# Side-chain changes in an antibody Fv against a limonene-1,2-epoxide hydrolase domain protein

The target was a limonene-1,2-epoxide hydrolase domain-containing protein from Alphaproteobacteria, possibly just one domain of it. Its site combined charged and hydrophobic helix surfaces with neighbouring loops, one carrying a tryptophan and two prolines.

Target sequence: MMTNRDQALAFIELWSRRDLDAILAAMTDDCFYHNIPWPPLVGRDAIREGLAMFVGDAEAIDWRVLHAAETPDGAVLTERLDRFLIKGQWIEMPVMGTFELRDGLIARWRDYFDAAQFQQAMAALA

Starting Fv: VH: QVQLVQSGAEVKKPGSSVKVSCKASGGSLTYLIIHWVRQAPGQGLEWIGRIVFFFGDTNYNQKFKGRATITADKSTSTAYMELSSLRSEDTAVYYCARRVYLFKELKSYWGQGTLVTVSS VL: QIQLTQSPSSLSASVGDRVTITCSASSSVYAVYWYQQKPGKAPKAWIYYTSYLVSGVPSRFSGSGSGTDYTLTISSLQPEDFATYYCQQDHRGIRTFGGGTKVEIK

Folding the sequences together gives this model.
């Protein structure tokens, strides 16, 4: 029986395939996805719209989990280094993420990161 | 730049069908979702349905299920909304629309609208 | 499908007034989105996910609410705010719009 921790780690690994349909299928249809510096996205359609340009333009995605823990209430906390290959350049972002599951699917996902660091990395792409 | 350009106005007889096109241009079209919304003269907005362009997945307002068919042609970057068994109350401006969430911004794009007039 | 009821259907207010528009859902939704539409024009996105202003929307606009009850507020009405405002929800991939609230100046 997979733990919530194991399920969240499997979800993170899914991103290496860059298959947005598979990613969305691993979420509940009402999933709350929040990149904390930015407004949240709720539901598969909104999440697809919010991720479309990013997932479509990445040549590779390599999200590395440094630490993961599960709380007594079943929430999963991760420390990651999220790496994206865009326009031939690797962008690396330290991220703290939280995941909550319902019926084996991601129901709530929050990622905390430095938005200025991300914007600087994206601006440096030429 | 992202742009949605719709086909021109149409005059139709009751009982016929209309097929409105919406060509998306500029920017990346991967994972595009196109919504169709209509507005009868002097009335509010009414959602018809939407299509996930790349996969062809559709959802419809129950009111239009059985009469509306939304399709997409990936090779021409064009979505279509076909409404059958037209009645005078289907006279409306039909819009296609999309949202794009770009980091901390929402961008909303609407076609120019297509007037469909149903009269004998 | 979730029905959205907007109130009032129309209102008339003076420049500088505080205006509040309500949107009630027939069952709980995640959030609402607000659109502004001027006559003869396509709607414009105005507020998304209940309270986030679309870029370029004046700060006199605000949104709030949760569950079934949502509001749009204009803290100091301006002449350019004459328009019809619609709320919209998209629970489980099905969108519905409220009936609209027409705001008239004077």
């Amino acid at each position: 029986m997979m733990t919530n921790r194991d399920q969240a780690l499997a979800f993170i690994e899914l991103w290496s395939r860059r298959d947005l349909d598979a990613i969305l299928a691993a979420m509940t249809d009402d999933c709350f996805y929040h990149n904390i510096p930015w407004p949240p996205l709720v539901g598969r359609d909104a999440i697809r719209e919010g991720l479309a340009m990013f997932v479509g333009d990445a040549e590779a995605i390599d999200w590395r989990v440094l630490h993961a823990a599960e709380t007594p209430d079943g929430a999963v906390l991760t420390e990651r280094l999220d790496r994206f290959l865009i326009k031939g350049q690797w962008i690396e972002m330290p991220v703290m993420g939280t995941f909550e599951l319902r019926d084996g699917l991601i129901a709530r996902w929050r990622d905390y990161f430095d938005a200025a660091q991300f914007q600087q990395a994206m601006a440096a792409l030429a | 730049q992202v742009q949605l350009v719709q086909s021109g106005a149409e005059v139709k007889k009751p009982g016929s069908s209309v097929k409105v096109s919406c060509k998306a241009s500029g920017g990346s079209l991967t994972y595009l979702i196109i919504h169709w919304v209509r507005q009868a003269p002097g009335q509010g907005l009414e959602w018809i349905g939407r299509i996930v362009f790349f996969f062809g997945d559709t959802n419809y307002n129950q009111k239009f299920k059985g009469r509306a068919t939304i399709t997409a042609d990936k090779s021409t970057s064009t979505a279509y909304m076909e409404l059958s068994s037209l009645r005078s109350e289907d006279t409306a401006v039909y819009y296609c629309a999309r949202r794009v969430y770009l980091f901390k911004e929402l961008k909303s794009y609407w076609g120019q609208g297509t007037l469909v007039t149903v009269s004998s | 499908q979730i029905q959205l009821t907007q109130s009032p259907s129309s209102l008339s207010a003076s420049v500088g007034d505080r205006v509040t528009i309500t949107c009630s859902a027939s069952s709980s939704v995640y959030a609402v989105y607000w659109y502004q539409q001027k006559p003869g024009k396509a709607p414009k996105a105005w507020i998304y996910y209940t309270s986030y202003l679309v870029s370029g929307v004046p700060s006199r606009f605000s949104g709030s609410g949760s569950g079934t009850d949502y509001t749009l507020t204009i803290s100091s009405l301006q002449p350019e705010d004459f328009a019809t405002y619609y709320c919209q929800q998209d629970h489980r991939g099905i969108r519905t719009f409220g009936g609209g609230t027409k705001v008239e100046i004077k």

Structures and outcomes here were computed rather than measured, so experiments might disagree. Binder residues are marked VH or VL, and numbering runs sequentially along each chain, without an antibody scheme. Each variant was made from the best design so far, called the parent sequence.

## 1. VL p.Tyr52Leu

Consider VL p.Tyr52Leu, which replaced a CDR-L2 tyrosine resting on target Pro39 and Pro40. Relative to the parent sequence, predicted affinity was lowered, and the tyrosine stayed.

The variant could not be placed reliably, so its contacts were unknown. Aromatic rings often stack well on proline, and branched leucine may have fitted that surface less comfortably.

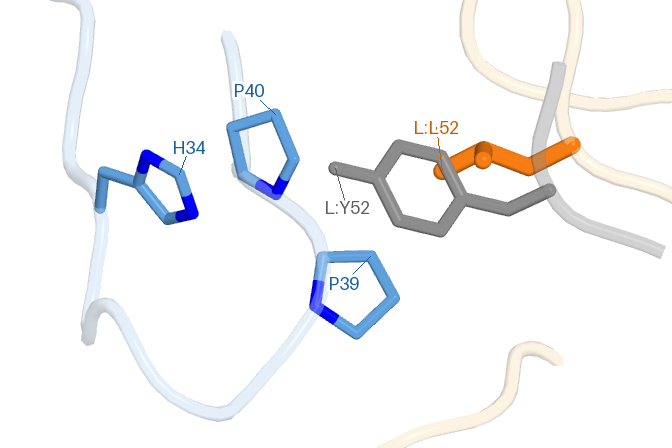
VL p.Tyr52Leu beside target His34, Pro39 and Pro40, with the old side chain in gray, the new one in orange and target residues in blue. In every panel, a dashed line is a polar contact in that particular model; the text counts only contacts that most of the models share.

## 2. VL p.Tyr49Glu

VL Tyr49, also in CDR-L2, lay against target Phe32, Pro40 and Val42. The binder bearing p.Tyr49Glu was predicted to stick less well than the parent sequence and was set aside.

No trustworthy pose emerged. All three of the tyrosine's partners were nonpolar, so a carboxylate, which is costly to strip of water, was plausibly a poor substitute.

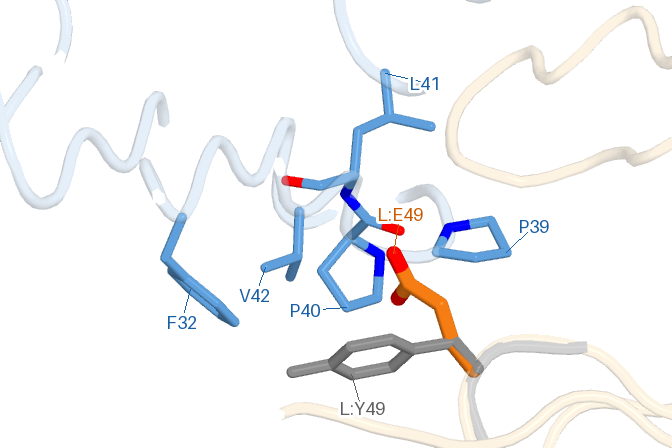
VL p.Tyr49Glu, laid onto the earlier design's pose, with target Phe32, Pro39, Pro40, Leu41 and Val42.

## 3. VH p.Lys104Gly

This change removed a CDR-H3 lysine side chain that leaned on target Trp38. Against the target, the variant performed far better in the predictions and became the parent sequence.

The glycine only grazed target Trp38 and Pro39, but neighbouring VH Phe103 now reached target Met122. VL Arg92 lost its packing against target Asp29. Removing the side chain may have relieved crowding, or allowed a backbone shape that seated the phenylalanine better.

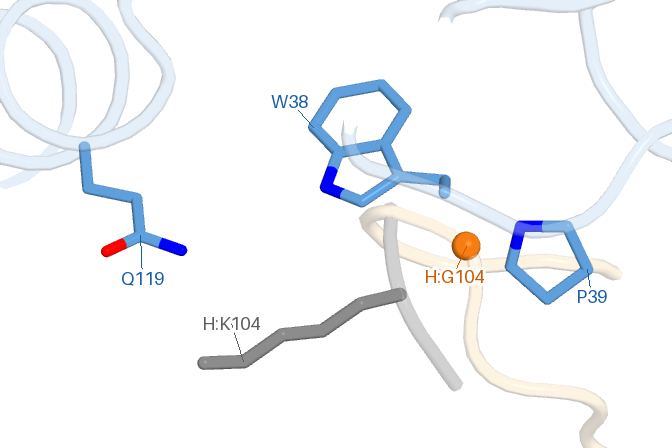
VH p.Lys104Gly with target Trp38, Pro39 and Gln119.

## 4. VH p.Gly104Ile

Isoleucine replaced the new glycine, which had skimmed target Trp38 and Pro39. Computed affinity following this change turned out far lower, so glycine was kept.

VH Ile104 pressed against target Trp38, while VH Phe103 lost its own packing on that ring. A rigid, beta-branched residue probably displaced its more useful neighbour.

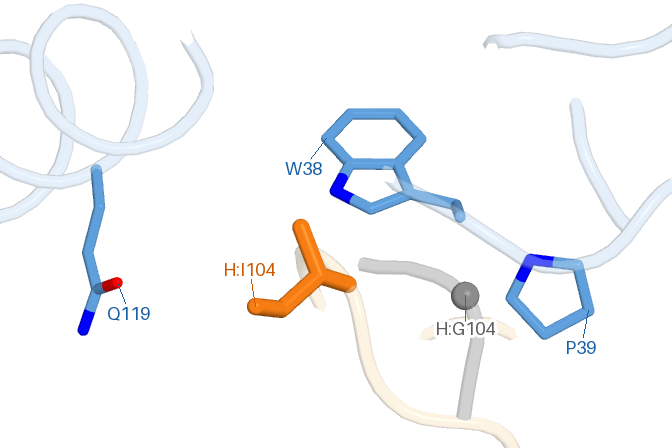
VH p.Gly104Ile near target Trp38, Pro39 and Gln119.

## 5. VH p.Tyr101Lys

VH Tyr101 in CDR-H3 covered target Leu41, Glu49 and Gly50. Grafting p.Tyr101Lys onto the parent sequence greatly loosened its predicted grip, and the change was dropped.

There was no dependable structure to inspect. Lysine might seem a natural partner for target Glu49, but a flat ring can lie closely over a helix where glycine leaves room. Losing that fit may have outweighed any charge attraction.

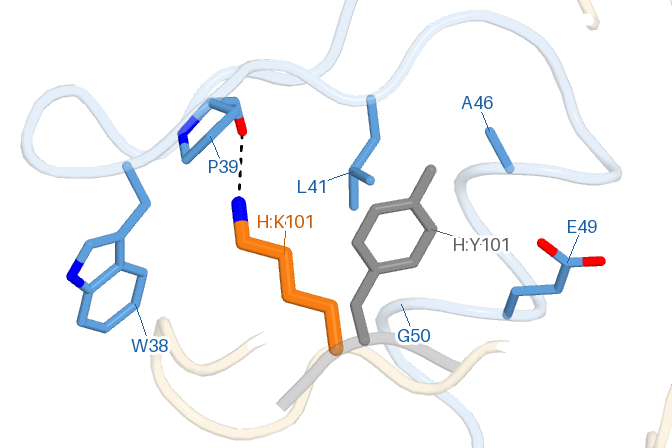
VH p.Tyr101Lys among target Trp38, Pro39, Leu41, Ala46, Glu49 and Gly50.

## 6. VH p.Gly104Tyr

With p.Gly104Tyr, an aromatic ring entered where VH Gly104 had lightly brushed target Trp38 and Pro39. Modelled affinity fell relative to the parent sequence, which was retained.

The tyrosine touched target Trp38 and Gln119, and VL Arg92 regained packing on target Asp29, but VH Leu102 left target Met53. Accommodating the ring apparently cost the loop more than the added contacts repaid.

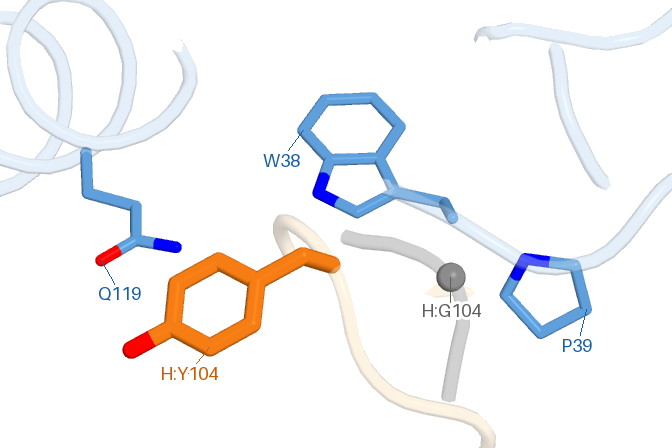
VH p.Gly104Tyr alongside target Trp38, Pro39 and Gln119.

## 7. VH p.Gly104Ser

Serine put a small polar group in place of the same glycine, at the edge of target Trp38 and Pro39. The binder bearing it was predicted to hold the target less well than the parent sequence, so glycine remained.

VH Ser104 met target Trp38, VH Phe103 added target Met53 and Phe54, and VL Arg92 packed against target Asp29. These gains did not explain the result. One possibility is that the loop needed backbone angles most accessible to glycine.

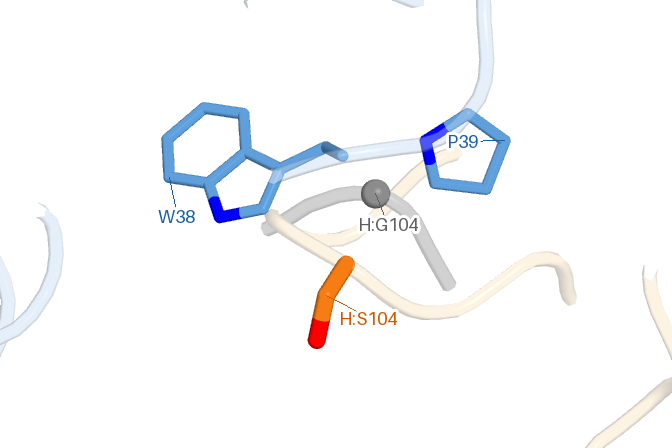
VH p.Gly104Ser with target Trp38 and Pro39.

## 8. VH p.Phe55Asn

In CDR-H2, asparagine replaced a phenylalanine that sat against target Asp21. This variant performed far better against the target in the modelling and was carried forward as the parent sequence.

VH Asn55 kept that contact and added a hydrogen bond to the aspartate. VH Tyr31 gained target Gly56, and the contact with target Met53 passed from VH Leu102 to VH Phe103. An amide can donate a hydrogen bond to a carboxylate, whereas a phenyl ring mostly shields it from water, which likely accounted for much of the gain.

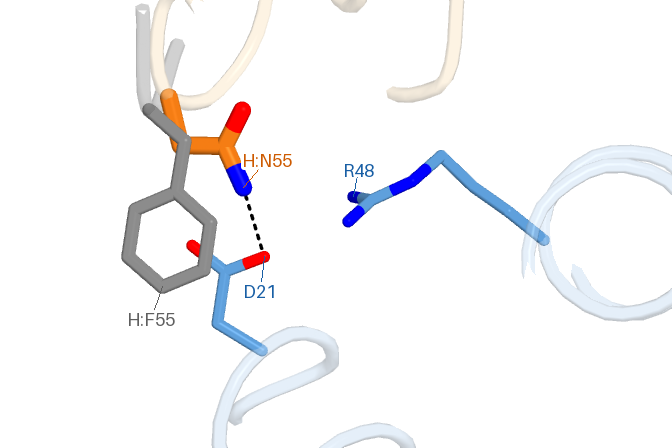
VH p.Phe55Asn beside target Asp21 and Arg48.

## 9. VH p.Gly104Ala

This change added just a methyl group to VH Gly104, which had scarcely met target Trp38 and Pro39. Predicted affinity turned out lower, and the parent sequence stood.

The alanine touched target Trp38, but the backbone hydrogen bond between VH Phe103 and that residue disappeared. Packing was also lost between VH Tyr31 and target Gly56 and between VH Asn55 and target Asp21, while VL Arg92 came near the like-charged target Arg102. Even the smallest addition seemed enough to shift the Fv's seating.

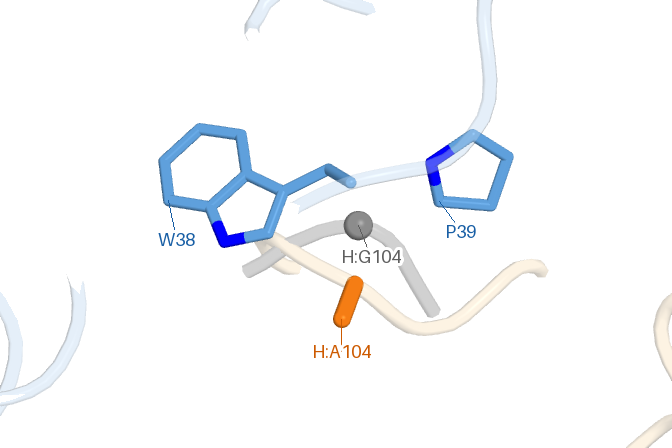
VH p.Gly104Ala next to target Trp38 and Pro39.

## 10. VH p.Arg50Tyr

VH Arg50 in CDR-H2 formed a salt bridge with target Asp45. Introducing p.Arg50Tyr into the parent sequence sharply weakened its computed grip, so arginine stayed.

The tyrosine hydrogen-bonded to target Asp45. New hydrogen bonds also joined VH Tyr31 to the target Arg18 backbone and VH His35 to target Glu49, and VH Ser28 touched target Met53. However, VH Ile33, Asn55 and Phe103 lost packing on target Asp45, Asp21 and Met53, respectively. The neutral hydrogen bonds probably could not make up for the charge pair and the disturbed packing.

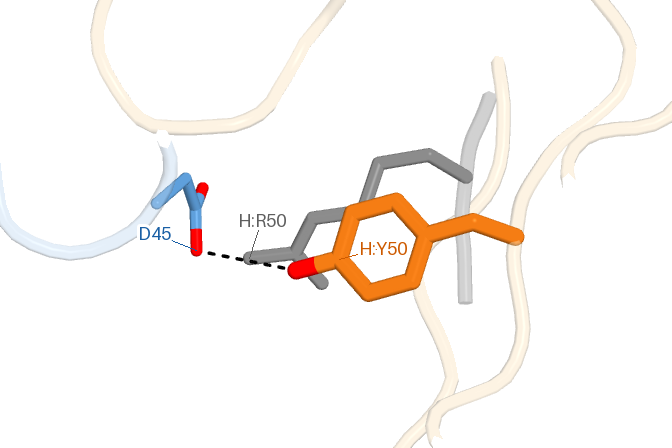
VH p.Arg50Tyr with target Asp45.

## 11. VH p.Phe103Tyr

Consider p.Phe103Tyr in CDR-H3, where VH Phe103 made a backbone hydrogen bond with target Trp38 and nestled among target Trp38, Met53, Phe118, Gln119 and Met122. Expected affinity was reduced relative to the parent sequence, and phenylalanine was kept.

Tyrosine preserved most of the packing but lost target Gln119 and the hydrogen bond. Its hydroxyl may have been awkward in this largely hydrophobic patch, nudging the residue out of position.

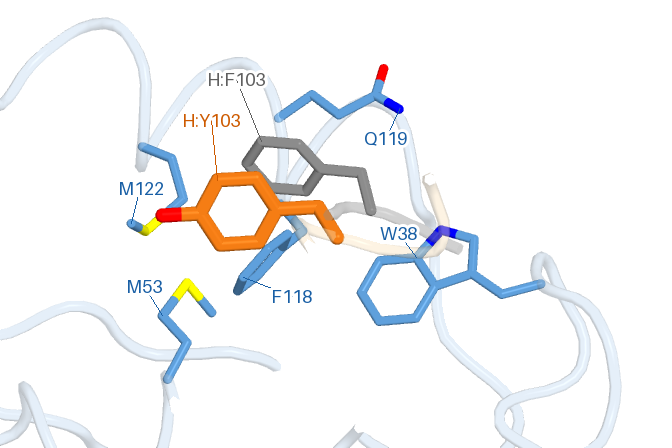
VH p.Phe103Tyr among target Trp38, Met53, Phe118, Gln119 and Met122.

## 12. VH p.Phe54Ser

VH Phe54 in CDR-H2 rested against target Asp21. The binder bearing p.Phe54Ser was predicted to stick better than the parent sequence and took its place.

The serine hydrogen-bonded to that aspartate. In CDR-H1, VH Ser28 and Tyr31 gained hydrogen bonds to the backbones of target Ala52 and Arg18, respectively, and VH Ser28 touched target Met53 as VH Phe103 left it. A small donor likely suited the acid better than a ring, and may have let CDR-H1 settle closer.

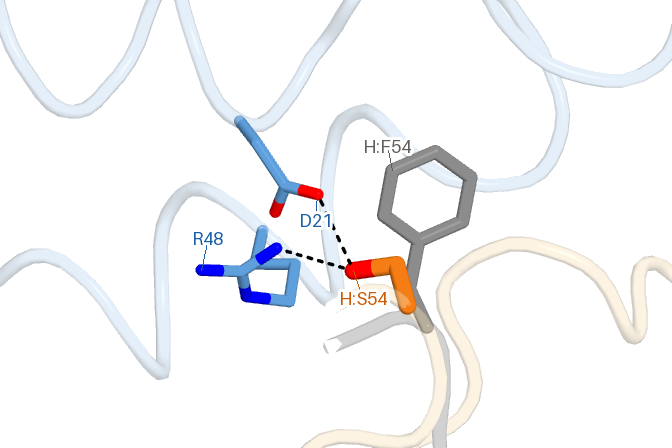
VH p.Phe54Ser near target Asp21 and Arg48.

## 13. VH p.Ser54Tyr

Tyrosine then replaced the serine that was hydrogen-bonded to target Asp21. Against the target, this variant was predicted to perform worse than the parent sequence, and serine remained.

VH Tyr54 lay against the aspartate without a hydrogen bond. The CDR-H1 contacts gained with serine disappeared, although VH Leu102 returned to target Met53. This near reversal suggested that a hydroxyl helped here when carried on a short side chain.

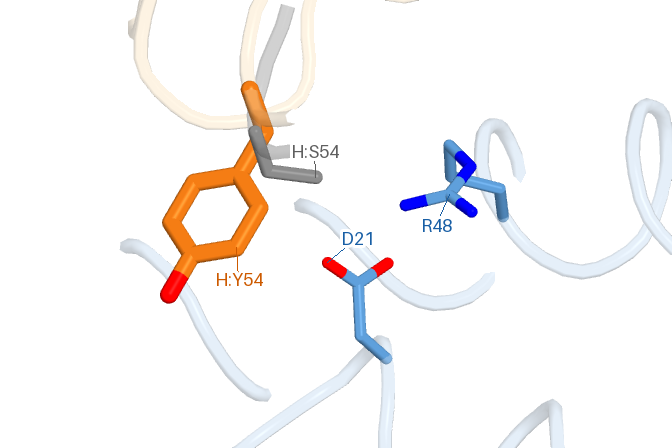
VH p.Ser54Tyr with target Asp21 and Arg48.

## 14. VL p.Tyr52Glu

Glutamate replaced VL Tyr52, which by now touched only target Pro39. Predicted affinity following the change turned out essentially unchanged, and the parent sequence was kept.

VL Glu52 also rested on target Pro39, perhaps through its methylene groups with the charge left in water. The ring therefore seemed dispensable in this setting. The contacts did not explain why leucine had fared worse, though it differed in shape and was tested in an earlier parent sequence.

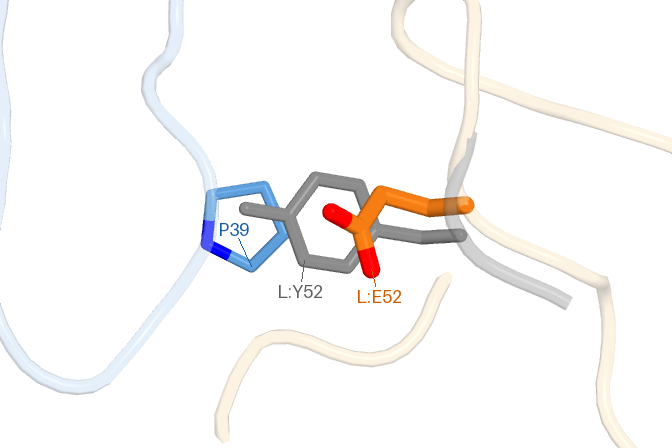
VL p.Tyr52Glu beside target Pro39.

## The best design and what the target favored

Variant 12 ranked highest, carrying VH p.Phe54Ser + p.Phe55Asn + p.Lys104Gly. Its predicted binding was far better than the starting Fv's, and its interface was modelled with confidence.

Final Fv: VH: QVQLVQSGAEVKKPGSSVKVSCKASGGSLTYLIIHWVRQAPGQGLEWIGRIVFSNGDTNYNQKFKGRATITADKSTSTAYMELSSLRSEDTAVYYCARRVYLFGELKSYWGQGTLVTVSS VL: QIQLTQSPSSLSASVGDRVTITCSASSSVYAVYWYQQKPGKAPKAWIYYTSYLVSGVPSRFSGSGSGTDYTLTISSLQPEDFATYYCQQDHRGIRTFGGGTKVEIK

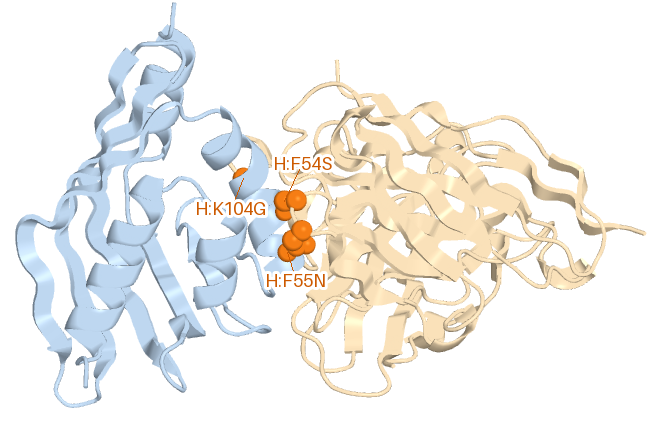
The whole final complex, with the target in pale blue, the binder in pale orange and side chains that differ from the start as orange spheres.

In CDR-H3, the predictions favored tyrosine at VH 101 over target Leu41, Glu49 and Gly50, and phenylalanine at VH 103 against target Trp38, Phe118 and Met122. Glycine at VH 104 outranked every alternative tried, despite making almost no contact itself.

In CDR-H2, they favored arginine at VH 50 opposite target Asp45, and small polar residues at VH 54 and 55 beside target Asp21. In the final model, VH Ser54 supplied the hydrogen bond while VH Asn55 packed alongside. Tyrosine was preferred at VL 49 on the target's proline-bearing loop, whereas VL 52 tolerated glutamate. VH Tyr31 and Ile33 added packing, and salt bridges linked VL Arg92 to target Asp29 and Asp30 and VL Arg95 to target Glu49, though these positions were never varied.

The predictions argued against a side chain at VH 104, aromatic rings facing target Asp21, tyrosine at VH 50 or 103, leucine at VL 52, and trading the rings at VH 101 and VL 49 for the charged residues tried there.